This site asks one binder to meet several kinds of chemistry at once: greasy helical side chains that are best shielded from water, strands that mix charges with backbone hydrogen-bonding groups, and a loop-like N-terminal stretch. The target is the anti-sigma-B factor antagonist of Actinomadura rubteroloni, and the binder is a nanobody. Every structure and binding outcome here is computed, not measured.

Target sequence: MMLTMAAPATDPDPRLDTTMRVAPGDGETMHLAVHGELDLATWAAFRDLLVSVADLWPRVVIDASGLTFCDARGLAALVAGAVRAERRGGRITLAHLRPNVAKVLRLAGLDRRFGLLAQGLRP

Starting nanobody: EVQLVESGGGLVQAGGSLRLSCAASGSIFRIGVVGWYRQAPGKQRVVVASIDDDGSLNYSNSVKGRFTISRDNAKNTVYLQMNSLKPEDTAVYYCWLIGSNMKIYWGQGTQVTVSS

Predicted complex (target, then binder):
């Protein structure tokens, strides 16, 4: 059952949506599913969320199957989260990246930082 | 805008119980995750319990079986029942909430001190 409080009558839908599930087990892994575009309009809010999530959970797995676009600002958001996670000895990994976004990360030299080498080694 | 106010902390002897409350006021879009973390001096913050957006309850191993998180939707309040308290549970306890608008909200914290 979704946990809800009273919602405002209206608010514009963001071009980026997230859902969160704590993984079964020791409660130390957050699965963060992302849908939409990570760009000028959405990067700052996502950066702030990801940094906070990385402060709360030592392991964060971002399910990027719904992430359709990521530019340089989106990369900056991901890096900010990764840096925060590394400070506490944690990590952020990306799963199910679409080819266009995976290419952006590889061209920026970020594939090792987010575990893309492990994904690339799996058929 | 959402405000979170914690209450229920205090001094208790080992083996005792406390019930923390976190009352939410203001307007929230759909809630993603709500929960409690604690932070002892000089230590990293640690999530102790949470409720997912699908209602699933989660606990850290250090509190499993001793703490229970729950929610009263009519009062917009989240609770943490803490039983069998140990000196290592001594910390400031904070509630937090992540909304669908990707904003995270924090309470001001409530001190829990467990004497041996």
């Amino acid at each position: 059952m979704m946990l809800t409080m009273a919602a405002p009558a209206t608010d514009p839908d963001p071009r980026l949506d997230t859902t969160m599930r704590v993984a079964p087990g020791d409660g130390e892994t957050m699965h963060l599913a992302v849908h939409g575009e990570l760009d000028l309009a959405t990067w700052a809010a996502f950066r702030d969320l990801l940094v906070s999530v990385a402060d709360l959970w030592p392991r964060v797995v971002i399910d990027a199957s719904g992430l359709t676009f990521c530019d340089a600002r989106g990369l900056a958001a991901l890096v900010a989260g990764a840096v925060r996670a590394e400070r506490r000895g944690g990590r952020i990994t990306l799963a199910h990246l679409r080819p266009n976004v995976a290419k952006v990360l590889r061209l920026a030299g970020l594939d090792r930082r987010f575990g893309l080498l492990a994904q690339g080694l799996r058929p | 805008e959402v405000q979170l106010v914690e209450s229920g902390g205090g001094l208790v002897q080992a083996g005792g119980s406390l019930r923390l409350s976190c009352a939410a006021s203001g307007s929230i879009f759909r809630i993603g995750v709500v929960g409690w973390y604690r932070q002892a001096p000089g230590k990293q913050r640690v999530v102790v319990a949470s409720i997912d957006d699908d209602g699933s309850l989660n606990y850290s191993n250090s509190v499993k079986g001793r703490f229970t998180i729950s929610r009263d939707n009519a009062k917009n309040t989240v609770y943490l029942q803490m039983n069998s308290l140990k000196p290592e549970d001594t910390a400031v306890y904070y509630c937090w909430l992540i909304g669908s608008n990707m904003k995270i909200y924090w309470g001001q914290g409530t001190q829990v001190t467990v004497s041996s």

Numbering runs sequentially along each chain rather than by an antibody scheme. Each mutant is made from the incumbent, the best design so far, and compared with it.

## Mutant 1

Against the target, aspartate 52 to glutamate makes for a worse predicted binder. The longer CDR2 side chain keeps its packing on target Arg21 and its hydrogen bond to the Val22 backbone, and adds a salt bridge to Arg21. These contacts do not explain the loss. The starting design stays.

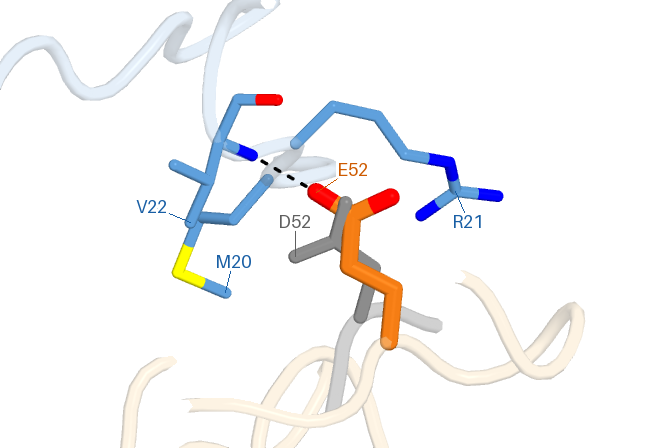
Aspartate 52 to glutamate by target Met20, Arg21 and Val22, with the old side chain gray, the new one orange and the target blue. Only one of the repeated predictions is pictured each time, with dashes for its possible hydrogen bonds; the discussion ignores those that don't recur across predictions.

## Mutant 2

The predicted effect of phenylalanine 29 to glycine, isoleucine 31 to valine, glycine 32 to leucine and aspartate 54 to asparagine is that modelled binding gets stronger. In CDR1, Leu32 packs against target Met20, which glycine only grazed. Val31 still meets target Leu3, and Gly29 brushes the N-terminal stretch. Asn54 gives up a salt bridge to target Arg21. Added nonpolar burial may help, but no mutation is isolated. All four carry forward.

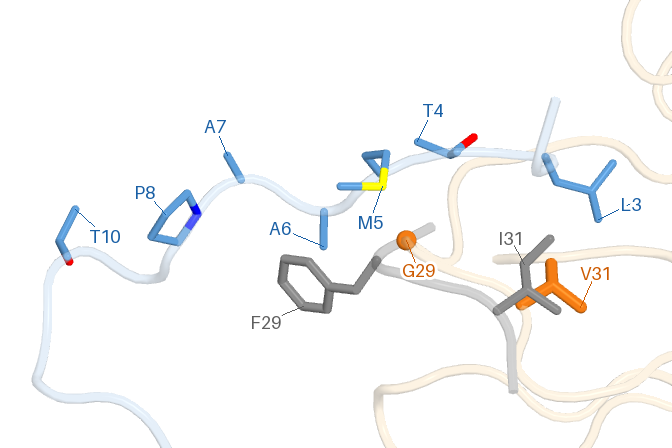
Isoleucine 31 to valine and phenylalanine 29 to glycine near target Leu3, Thr4 and Met5.

## Mutant 3

For arginine 30 to isoleucine with leucine 97 to valine, the prediction is essentially no change in affinity. Position 30 only skims the target's N-terminal region either way, and neither residue at 97 makes a lasting contact, so little seems at stake. The incumbent stays.

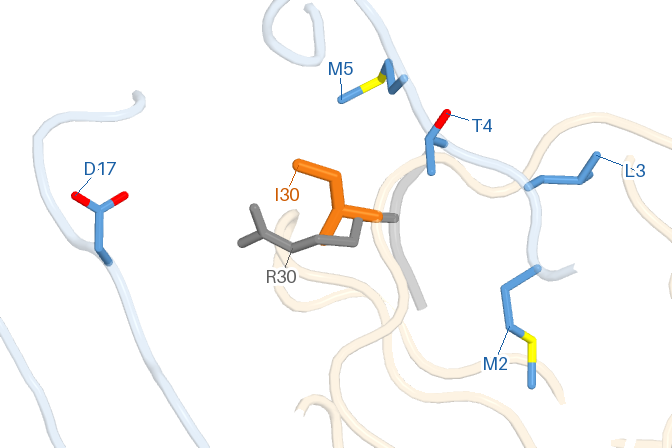
Arginine 30 to isoleucine near target Leu3, Thr4 and Asp17.

## Mutant 4

The mutant with serine 27 to proline and isoleucine 98 to leucine looks like a far worse binder in the model, which cannot place it reliably. Ser27 had no stable contact, while Ile98 in CDR3 lay against target Met20 and Leu49. Leucine's different branching may fit poorly, or proline may distort CDR1. Both are dropped.

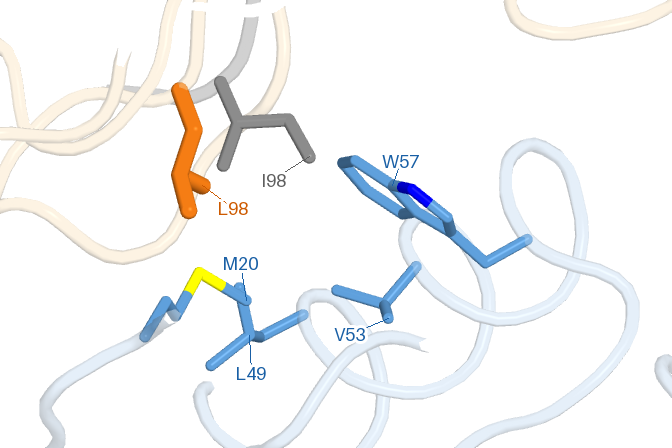
Isoleucine 98 to leucine with target Met20, Leu49, Val53 and Trp57.

## Mutant 5

With asparagine 58 to leucine, the predicted grip loosens sharply. Asn58 touched target Val22, and leucine extends that contact to Ala23, Pro24 and Gly27, while binder Gln44 loses its hydrogen bond to the target's Arg88 backbone. Wider contact need not be a better fit, and leucine may crowd this backbone-rich stretch. Asn58 stays.

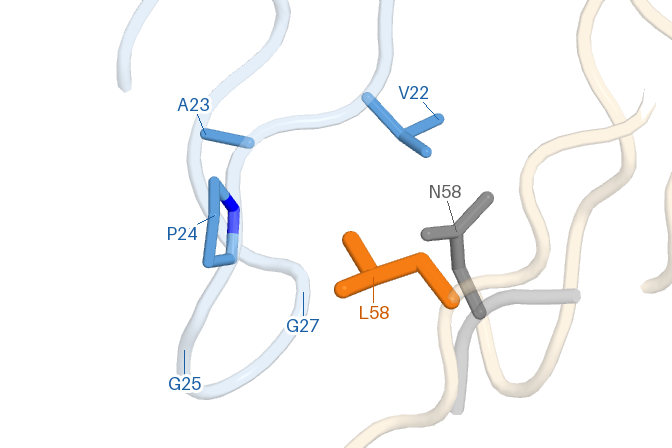
Asparagine 58 to leucine beside target Val22, Ala23, Pro24 and Gly27.

## Mutant 6

Arginine 30 to valine is flagged for a possible loss of predicted affinity. Arginine glances off target Thr4 and Asp17, and valine off Leu3 and Thr4. Such faint contacts offer no explanation, especially as isoleucine was tolerated in mutant 3. The incumbent stays.

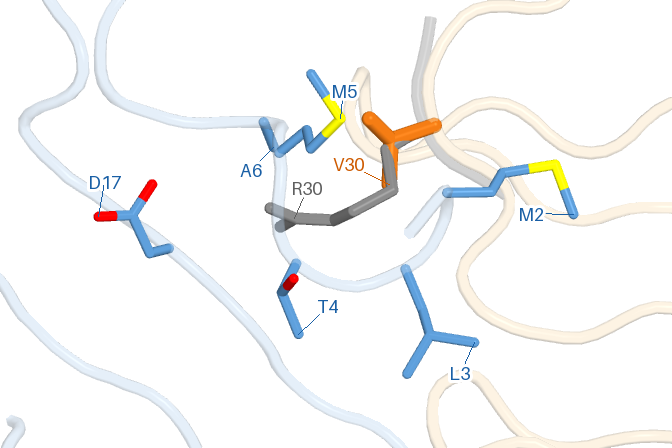
Arginine 30 to valine near target Leu3, Thr4 and Asp17.

## Mutant 7

Leucine 32 to lysine makes for a better predicted binder. Packing on target Met20 gives way to a salt bridge with Asp17 and a hydrogen bond to the Thr18 backbone. A long side chain ending in a positive charge appears to suit these oxygen atoms, outweighing the lost nonpolar contact. Lys32 joins the incumbent.

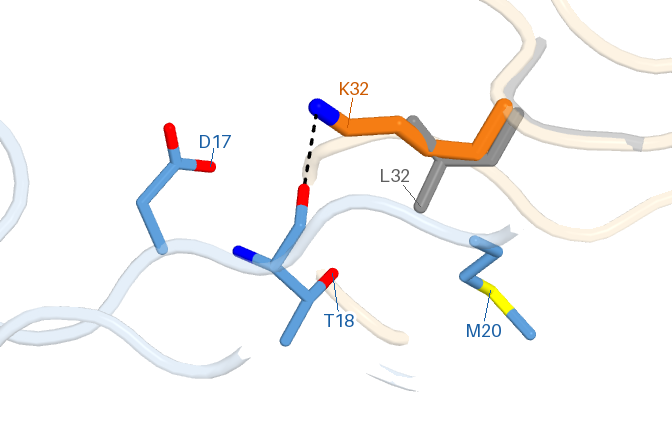
Leucine 32 to lysine with target Asp17, Thr18 and Met20.

## Mutant 8

Valine 33 to leucine, asparagine 54 to tryptophan, tryptophan 96 to aspartate and methionine 102 to lysine together are expected to make binding much weaker. Asp96 scarcely reaches target Leu56, where tryptophan covered Leu56 and Trp57. Lys102 abandons target Leu16, Ala45, Phe46 and Leu49 for Pro12. Leu33 leaves target Met20, Trp54 stays on Arg21, and the nanobody shifts. Charges on a hydrophobic face are the plausible cause, though untested singly. None is kept.

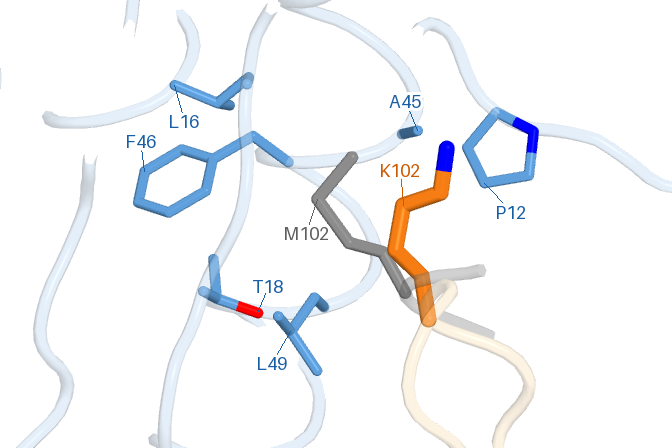
Methionine 102 to lysine with target Pro12, Leu16, Phe46 and Leu49.

## Mutant 9

For arginine 30 to threonine, valine 31 to tyrosine, aspartate 52 to threonine and asparagine 54 to leucine, the predicted outcome is a large loss of affinity. Positions 30 and 31 hold no firm contact before or after. Positions 52 and 54 both leave target Arg21, binder Asp53 loses its salt bridge to it, and the complex rearranges. Disengaging CDR2 probably contributes. The incumbent stays.

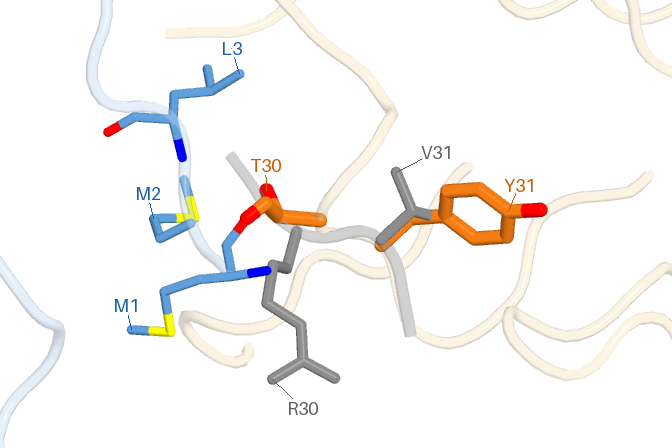
Arginine 30 to threonine and valine 31 to tyrosine near target Met1, Met2 and Leu3.

## Mutant 10

The mutant with aspartate 52 to glutamate and isoleucine 104 to threonine looks like a better binder than the incumbent in the model. Glu52 adds a salt bridge to target Arg21 and a hydrogen bond to the Val22 backbone. Thr104 keeps isoleucine's packing on target Ser52 and also hydrogen-bonds to it, as suits two hydroxyls. Glu52 alone fared worse in mutant 1, so the gain may reflect Thr104 or the changed background. Both carry forward.

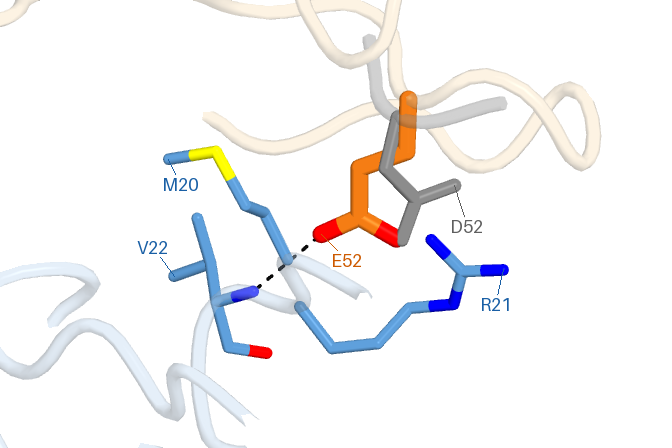
Aspartate 52 to glutamate with target Met20, Arg21 and Val22.

## Mutant 11

With aspartate 53 to glutamate, the modelled grip neither tightens nor loosens. The salt bridge to target Arg21 disappears, perhaps cheaply because binder Glu52 already pairs with that charge. Asp53 stays.

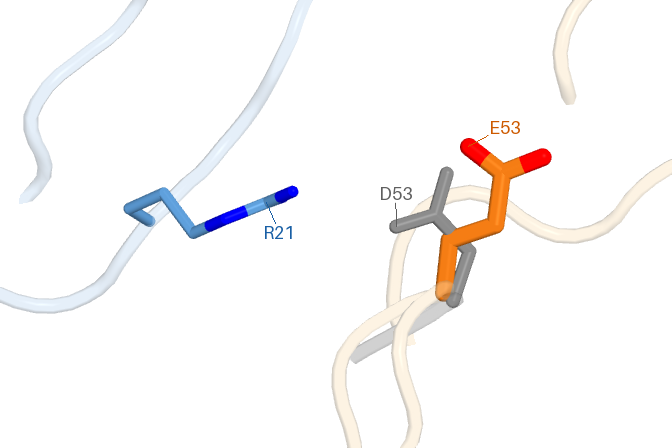
Aspartate 53 to glutamate beside target Arg21.

## Mutant 12

Lysine 32 to glycine, glutamate 52 to aspartate, asparagine 54 to aspartate and threonine 104 to isoleucine draw a flag for a large loss of predicted affinity. All four restore starting residues. The bonds to target Asp17 and Thr18 vanish, as does the hydrogen bond to target Ser52. The Arg21 salt bridge passes from position 52 to 54, and the binder moves. The lost polar bonds likely matter collectively. The incumbent stays.

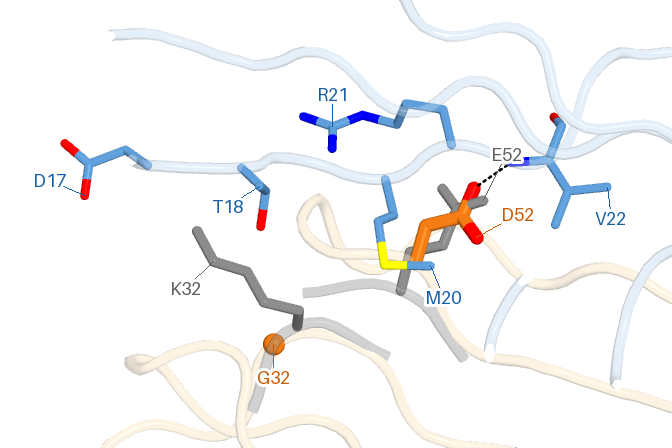
Glutamate 52 to aspartate and lysine 32 to glycine along target Asp17, Thr18, Arg21 and Val22.

## Mutant 13

Glycine 26 to arginine, lysine 32 to tyrosine, glutamate 52 to glutamine and asparagine 58 to glutamate make for a worse predicted binder. Tyr32 and Gln52 keep hydrogen bonds to target Thr18 and Val22, respectively, but lose the salt bridges to Asp17 and Arg21. Arg26 finds no partner, and Glu58 still rests on Val22. Neutral groups may be poor substitutes for the two charges. None is kept.

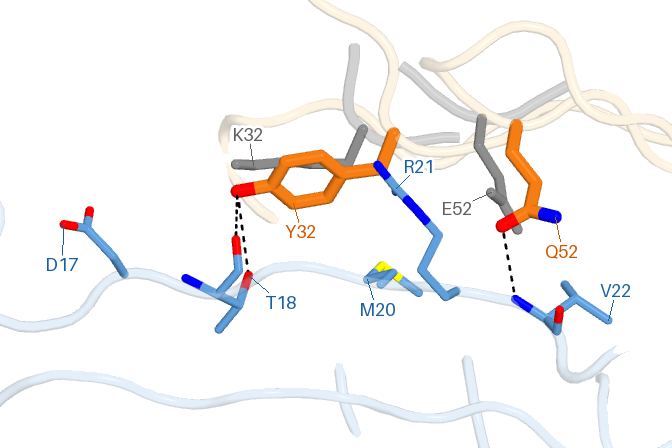
Glutamate 52 to glutamine and lysine 32 to tyrosine along target Asp17, Thr18, Arg21 and Val22.

## Mutant 14

The likely effect of asparagine 54 to aspartate is that predicted binding gets neither stronger nor weaker. The new side chain keeps the packing on target Arg21 and adds a salt bridge. With binder Glu52 and Asp53 already there, another acid may only repay the cost of shedding its water. Asn54 stays.

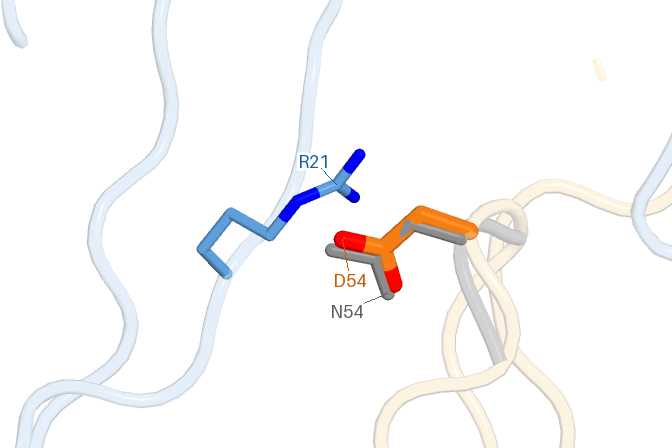
Asparagine 54 to aspartate beside target Arg21.

## Mutant 15

For arginine 30 to glutamate, valine 31 to glutamine, aspartate 53 to glycine and leucine 97 to methionine, the prediction is a loss of affinity. In this incumbent, Arg30 pairs with target Asp11, Val31 packs on Leu3, Asp53 pairs with Arg21, and Leu97 grazes Leu3. The replacements keep none of this, and the binding position changes. The cost cannot be assigned to one mutation, and all are dropped.

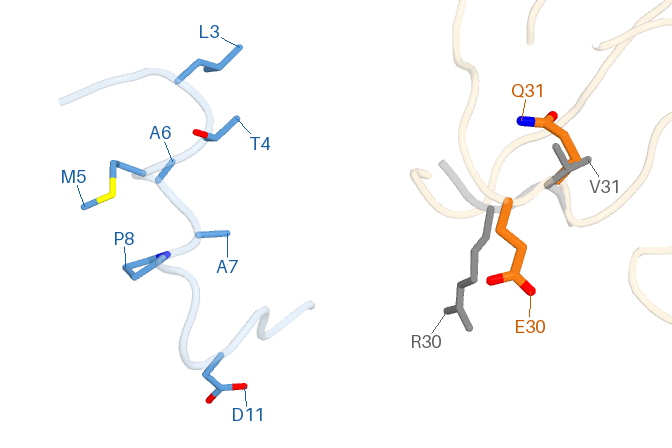
Arginine 30 to glutamate and valine 31 to glutamine near target Leu3 and Asp11.

## Mutant 16

In the model, leucine 97 to threonine looks like neither a better nor a worse binder. A faint touch on target Leu3 goes, and binder Lys32 gains packing on target Met20. Position 97 seems peripheral. Leu97 stays.

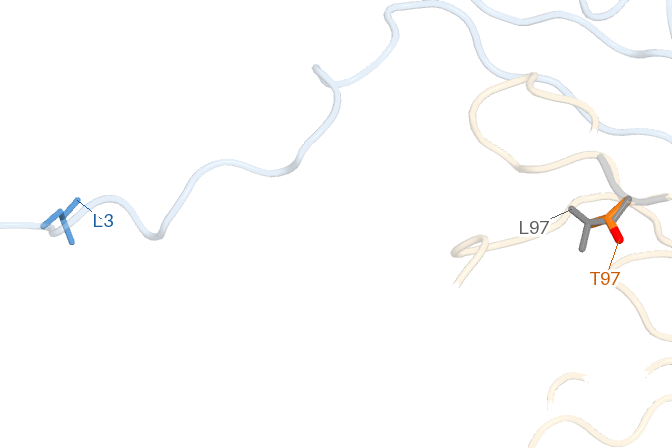
Leucine 97 to threonine near target Leu3.

## Mutant 17

With lysine 32 to leucine, asparagine 54 to glutamate, tryptophan 96 to tyrosine and methionine 102 to valine, the predicted grip loosens greatly. Leu32 undoes the bonds gained in mutant 7, and Glu54 leaves target Arg21. Tyr96 still covers target Leu56 and Trp57, but Val102 reaches only Ala45 and Leu49, missing Leu16 and Phe46. Valine's shortness probably compounds the loss of lysine. The incumbent stays.

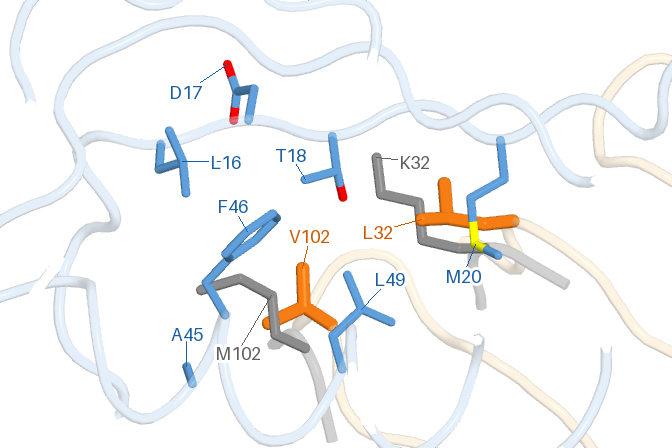
Methionine 102 to valine and lysine 32 to leucine with target Leu16, Asp17, Phe46 and Leu49.

## Mutant 18

Arginine 30 to glutamine with leucine 97 to phenylalanine is flagged as roughly neutral for predicted affinity. The salt bridge to target Asp11 and the light touch on Leu3 both go, and the binder shifts. That salt bridge therefore seems dispensable. Neither mutation is kept.

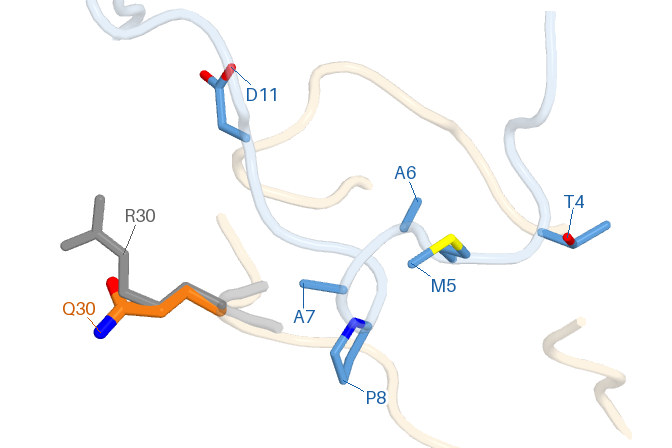
Arginine 30 to glutamine near target Thr4, Pro8 and Asp11.

## Mutant 19

Glutamate 52 to isoleucine makes for a worse predicted binder. Isoleucine still packs on target Arg21 but can form neither the salt bridge nor the hydrogen bond to the Val22 backbone. This suggests that the polar end of Glu52 matters in this background. Glu52 stays.

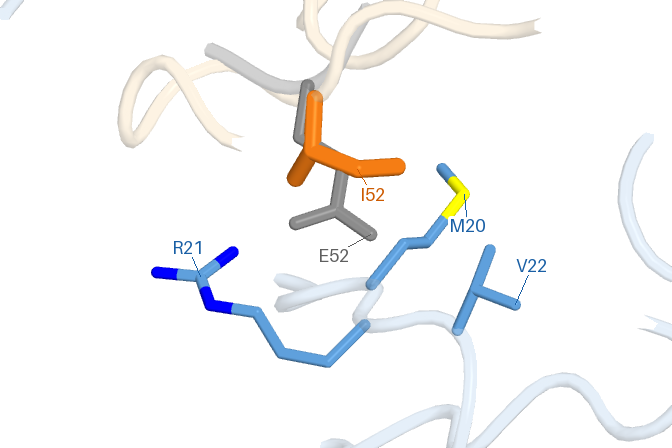
Glutamate 52 to isoleucine with target Met20, Arg21 and Val22.

## What the target wants

The best design is mutant 10, predicted with a confident interface and far better binding than the start. It carries Gly29, Val31, Lys32, Glu52, Asn54 and Thr104.

Final nanobody: EVQLVESGGGLVQAGGSLRLSCAASGSIGRVKVVGWYRQAPGKQRVVVASIEDNGSLNYSNSVKGRFTISRDNAKNTVYLQMNSLKPEDTAVYYCWLIGSNMKTYWGQGTQVTVSS

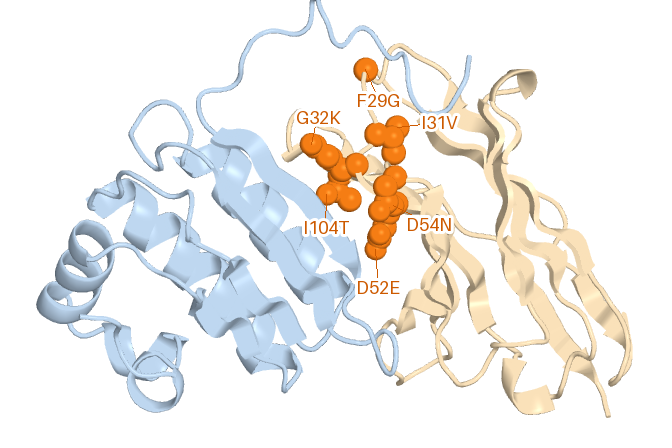
The final complex, with the target pale blue, the binder pale orange and side chains that differ from the start as orange spheres.

The predictions favor a hydrophobic core: binder Trp96, Tyr37, Val47 and Trp106 around target Leu56, Ile98 against Met20 and Leu49, and the long Met102 reaching Leu16 and Phe46. Binder Val31 and its neighbors enclose target Leu3. Support for these positions comes from contacts and combined mutations only.

Around the core, they favor well-placed polar groups: lysine at binder position 32 for target Asp17 and Thr18, glutamate at 52 for Arg21 and Val22 once the other changes are present, and probably a small hydroxyl side chain at 104 for target Ser52. Extra acid near Arg21 brings no predicted gain, and binder position 97 is permissive. The models argue against leucine at binder position 58, valine at 30 and isoleucine at 52, and more tentatively against charges at 96 and 102, a short side chain at 102, or pairing Pro27 with Leu98.